User: Which surface does this 65-residue minibinder cover on its target, the ABC-type transport auxiliary lipoprotein component domain-containing protein from Marinobacter?

Target: MDLGTDGAPTVLPQTHNASLRVETPLASAPFDGSRILIKPTPYEFQAIREARWRDTAPIMIRDHVISHVRTSQAFRNAIVDTSPANAELTLVSELTAFHVMHQNSKLHVIIRLHTELVQNNQRESICVHNWNIMEPVADSQQESIVQGFSKAANRLGNDLTGWMAECVEQSHKAAQN

Starting binder: SPIRVEELSEAERRALFEALLAGVERGDEDADFALGELVWRTPDPDERREYMERYIPVWAAVRAR

Expert: Its second and third helices cover target strands around H114 and S125 to N132, plus a neighbouring helix bearing W163 and Q170. All structures and binding outcomes here are computed, not measured.

User: Taking the starting binder as the incumbent, the best design so far, what do D32S, E37D and M52I together do to the interaction?

Expert: They are predicted to loosen it. Binder D32 hydrogen-bonds to target N130, E37 grazes H129, and M52 rests on C127. The mutant sits differently, only brushing target P40, P42, E44 and Q46. Shorter side chains may hold the original site less well, but no single substitution can be blamed.

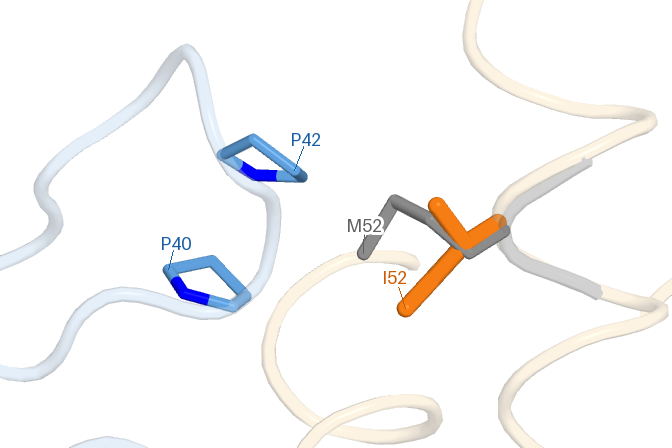
M52I near target P40 and P42, with the old binder laid onto the new pose, the old side chain gray, the new orange and target residues blue. Only one of the repeated predictions is pictured each time, with dashes for its possible hydrogen bonds; a bond that most other predictions lack is treated as absent in the text.

User: Is D30E expected to keep, gain or lose binding?

Expert: It is likely to gain binding, and it becomes the incumbent. This second-helix side chain lengthens while staying negative. Neither version has a lasting contact with the target, so contacts do not explain the gain.

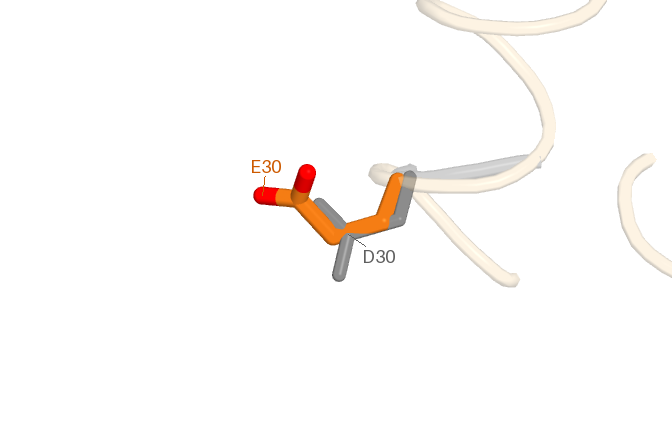
D30E, with no target residue close enough to draw.

User: If the binder carried A60K, would binding get stronger?

Expert: Yes, it is predicted to, and A60K is carried forward. Alanine on the third helix has no regular partner, whereas lysine forms a salt bridge with target E116 and a hydrogen bond to S125. Its length and positive charge probably bring this polar patch within reach.

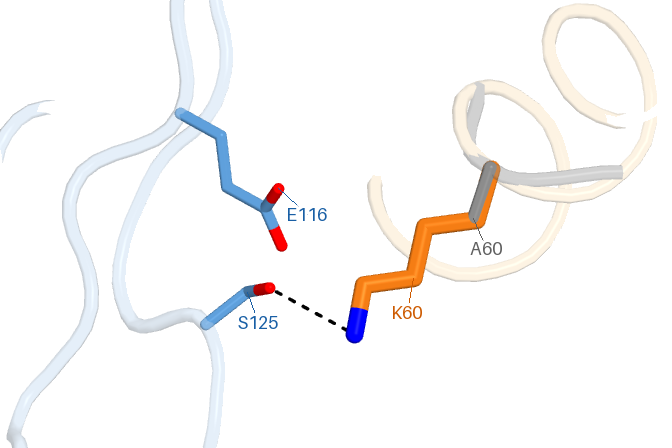
A60K with target E116 and S125.

User: Relative to the incumbent, would W40F raise or lower binding?

Expert: Lower it sharply, by prediction. Binder W40, on the second helix, lies against target H129, W131, D159 and W163. Phenylalanine keeps only W163, and the pose shifts. One ring seems too small to span this patch.

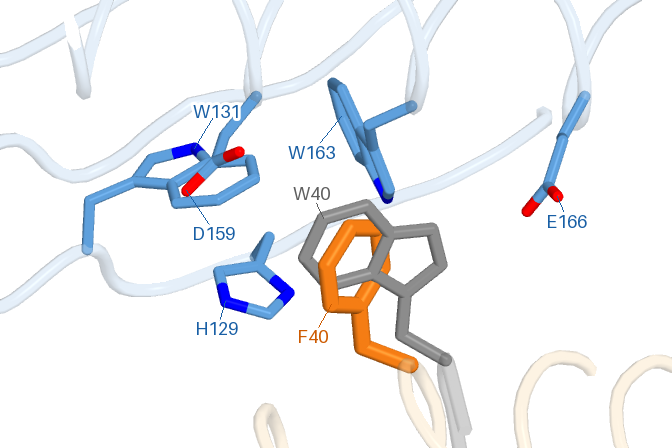
W40F with target H129, W131, D159, W163 and E166.

User: Does Y55R give better affinity than the incumbent has?

Expert: No, predicted affinity is much poorer. Like tyrosine, arginine at this third-helix position touches target V128, and it adds a hydrogen bond to H129. Other contacts appear too, including a salt bridge from binder E30 to target R112, but binder M52, I56 and W59 lose target C127, S125 and T115 respectively. The lost packing may outweigh the additions.

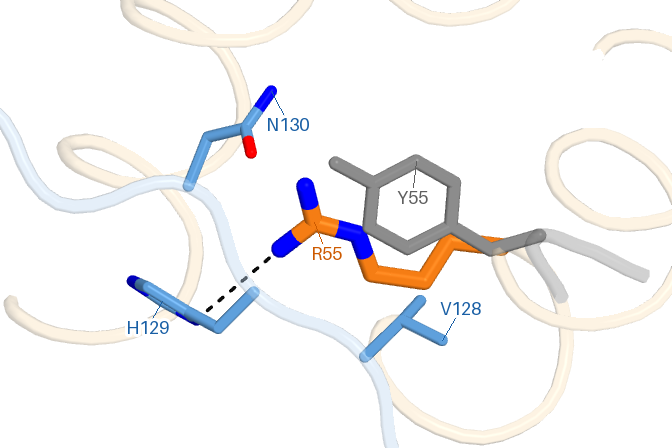
Y55R with target V128, H129 and N130.

User: Should I56Y be considered a gain-of-binding mutant?

Expert: No, it is predicted to lose a great deal of binding. Binder I56 nestles against target S125, I126 and V128, while the mutant cannot be placed reliably. Tyrosine may be too bulky where the third helix meets this strand.

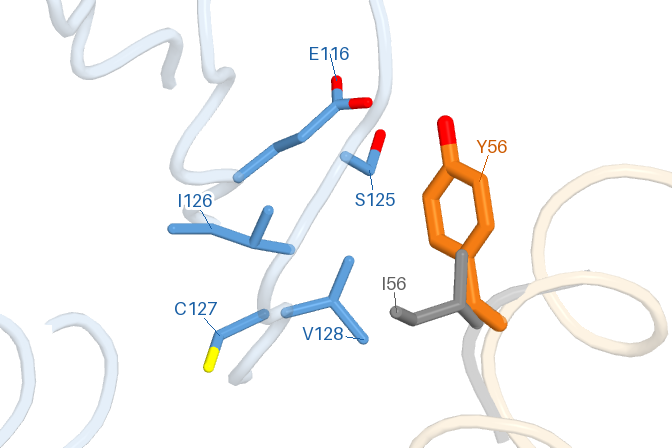
I56Y laid onto the earlier pose, with target E116 and S125 to V128.

User: Say what E53A does to the interaction.

Expert: Nothing notable; the modelled interaction holds, and the incumbent stays. Neither residue at this third-helix position consistently engages the target, which probably explains why the charge is dispensable.

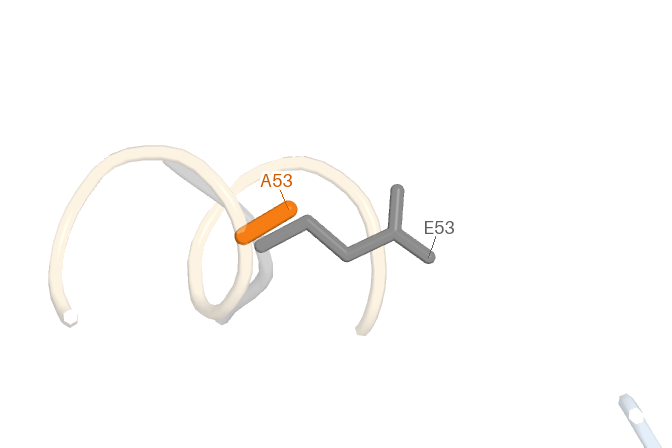
E53A, with no target residue near enough to show.

User: Would a mutant with P45Y, M52Y and W59D keep, gain or lose binding?

Expert: It is expected to lose binding heavily. In the incumbent, P45 skims target Q170, M52 meets C127, and W59 covers H114, T115, E116 and V128 while hydrogen-bonding to N130. The mutant has no dependable placement. Replacing a broad ring with a negative charge near target E116 could hurt, though all three third-helix substitutions may contribute.

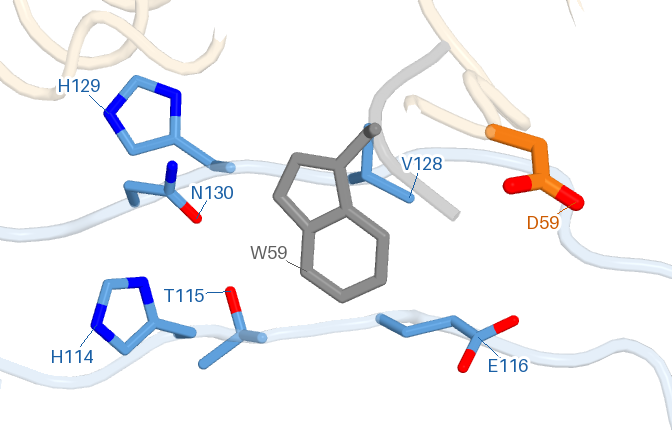
W59D laid onto the earlier pose, with target H114 to E116 and V128 to N130.

User: Would W59K alone make binding stronger?

Expert: No, predicted binding weakens greatly. Lysine hydrogen-bonds to target H114 and still touches V128, but gives up T115, E116 and N130. Binder W40 also loses target H129. A slender chain apparently cannot replace a flat ring spanning two strands.

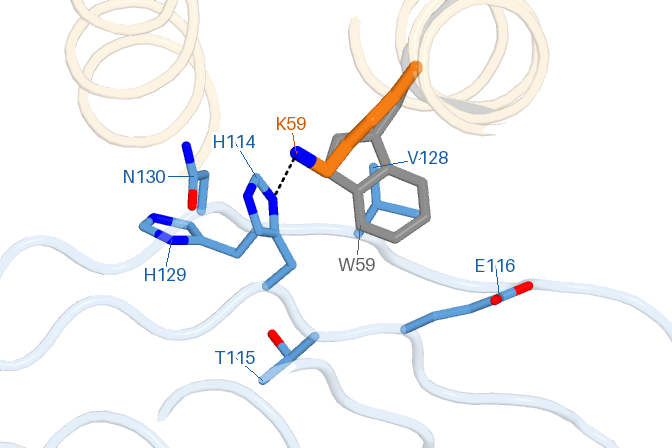
W59K with target H114 to E116 and V128 to N130.

User: Would P45V be expected to raise or lower binding against the incumbent?

Expert: Lower it, most likely. Valine sits more fully against target Q170 than proline does, and the backbone of binder G36 gains a hydrogen bond to target H129, so contacts do not account for the loss. Proline may help shape the start of the third helix.

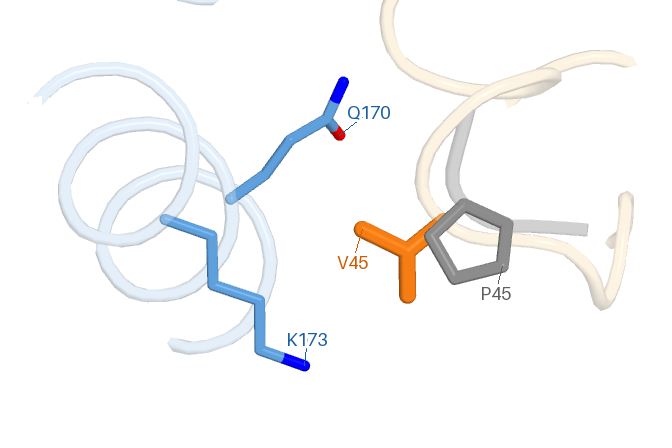
P45V with target Q170 and K173.

User: Does W40N improve on the incumbent's affinity?

Expert: No, computed affinity is far poorer. With small, polar asparagine replacing the ring that covers target H129, W131, D159 and W163, no trustworthy pose emerges. As with phenylalanine, the likely problem is losing tryptophan's broad surface.

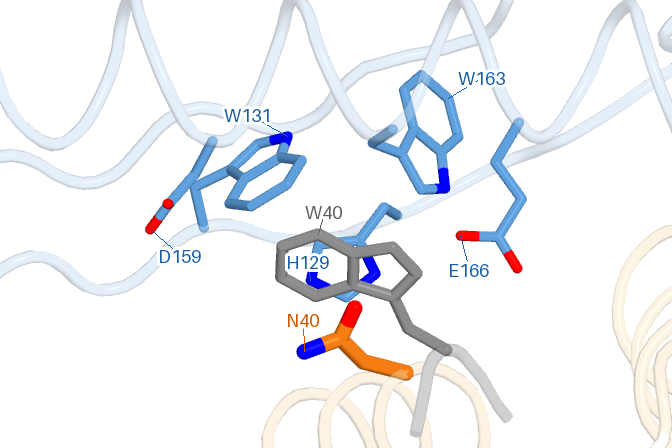
W40N laid onto the earlier pose, with target H129, W131, D159, W163 and E166.

User: Do E37D, R49Q and I56A together make a gain-of-binding mutant?

Expert: No, the predicted loss is large. Binder position 37 loses its faint touch on target H129, position 49 moves from A174 to Q170, and alanine at 56 merely grazes V128. Despite new contacts from the second helix, binder W59 loses target T115 and N130, and K60 loses its bridge to E116. Underfilling position 56 may unseat the third helix, but that substitution is not isolated.

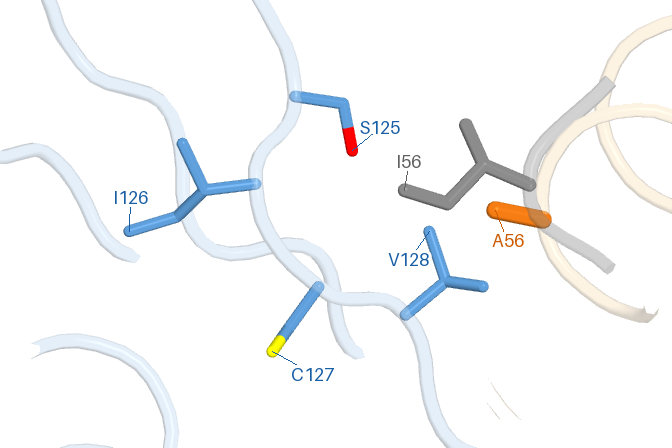
I56A with target S125, I126, C127 and V128.

User: What does W59Y do to the interaction?

Expert: It loosens the modelled interaction severely. Tyrosine lies against target H114 and V128 and hydrogen-bonds to H114, but misses T115, E116 and N130. Being aromatic does not seem to be enough here.

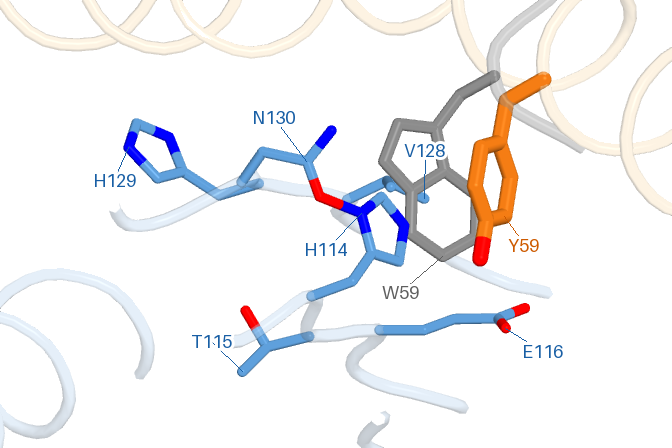
W59Y with target H114 to E116 and V128 to N130.

User: Is binding kept, gained or lost with D32T, F33I and R49M?

Expert: A large loss is expected. In the incumbent, D32 hydrogen-bonds to target N130, F33 lies across R112 and N130 to N132, and R49 touches A174. The mutant finds no convincing pose. Threonine and isoleucine branch near the backbone and may unsettle the second helix, though the three effects cannot be separated.

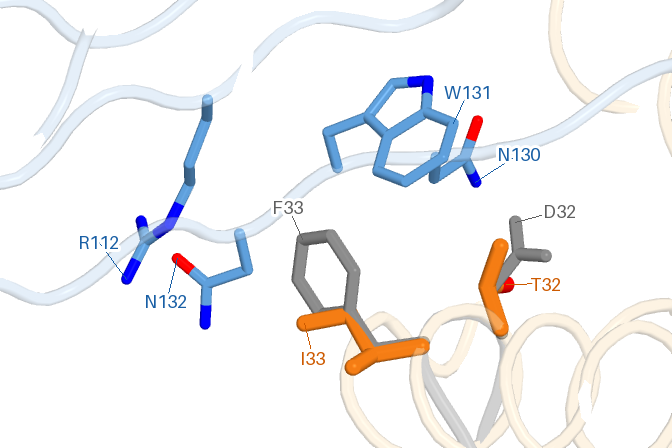
F33I and D32T laid onto the earlier pose, with target R112, N130, W131 and N132.

User: With W59V, would binding get stronger?

Expert: No, it is predicted to weaken. Of tryptophan's partners, valine retains only target V128. The binder shifts, gaining contacts through E30, D32 and G36, while its W40, M52 and Y55 lose target H129, C127 and V128 respectively. That resettling may explain why valine costs less than lysine or tyrosine.

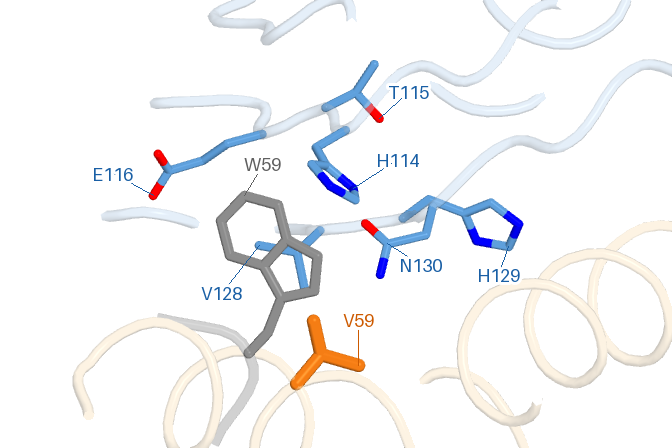
W59V with target H114 to E116 and V128 to N130.

User: Compared with the incumbent, would F33L raise or lower binding?

Expert: Neither; predicted binding is about unchanged, so the incumbent keeps F33. Leucine holds target N130 and N132 while letting go of R112 and W131, suggesting that this position does not need a ring.

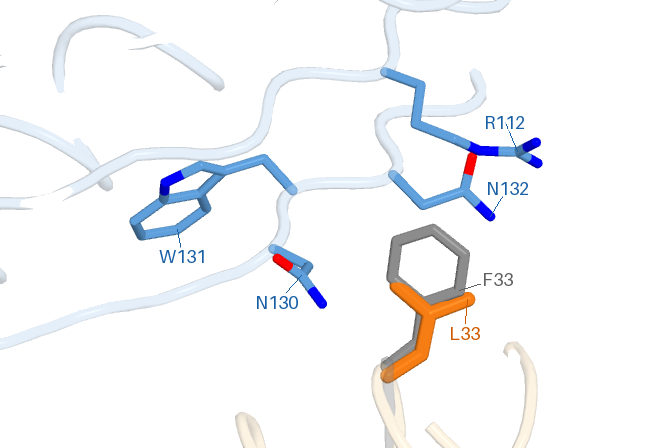
F33L with target R112, N130, W131 and N132.

User: Do R4P, Y55Q and P57I together give better affinity than the incumbent has?

Expert: Yes, predicted affinity is better, and all three are kept. Binder positions 4, in a loop, and 57, in the third helix, have no persistent target partner before or after. Glutamine at 55 only brushes target V128 and H129.

The pose shifts: binder E30 bridges to target R112, D32 settles against N130, and the G36 backbone hydrogen-bonds to H129. Binder W40, M52 and W59 give up target H129, C127 and T115. Similar exchanges occur in losing mutants, so they do not fully explain the gain, and no one substitution earns the credit.

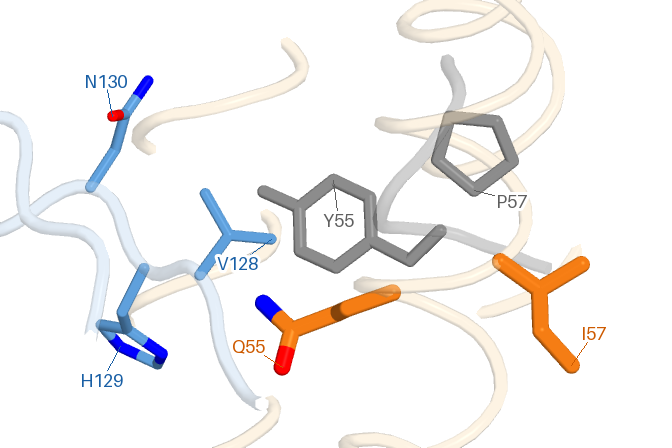
Y55Q and P57I with target V128, H129 and N130.

User: Which design is best overall?

Expert: The one carrying R4P, D30E, Y55Q, P57I and A60K. It is predicted to bind far better than the start, with a confidently modelled interface.

Its sequence: SPIPVEELSEAERRALFEALLAGVERGDEEADFALGELVWRTPDPDERREYMERQIIVWKAVRAR

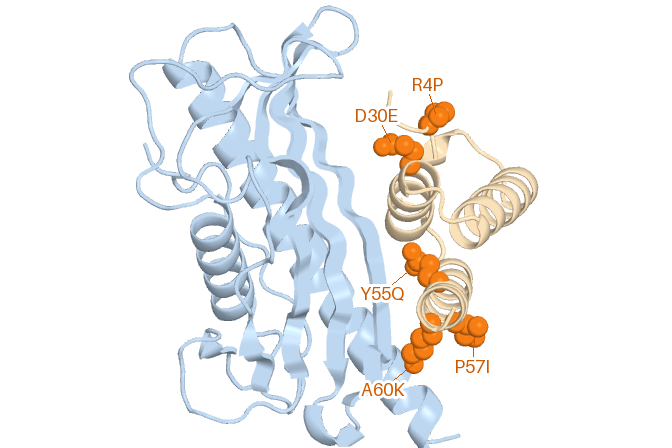
The whole final complex, target pale blue and binder pale orange, with side chains that differ from the start as orange spheres.

User: What does this target want from a binder?

Expert: The predictions favor two binder tryptophans: W40 against target W131 and the helix around W163, and W59 across target H114, E116 and V128. Between them, they favor a medium-sized hydrophobic residue, I56, along target S125 to V128. Binder position 33 accepts phenylalanine or leucine, and 53 tolerates alanine.

Around this core, they favor glutamate at binder position 30 and lysine at 60. In the final pose, binder E30, R48, K60 and R63 pair with target R112, E166, E124 and E116 respectively, K60 having changed partners.

They argue against shrinking either tryptophan, or placing tyrosine at 56, arginine at 55 or valine at 45. Added peripheral contacts alone are no assurance of better predicted binding.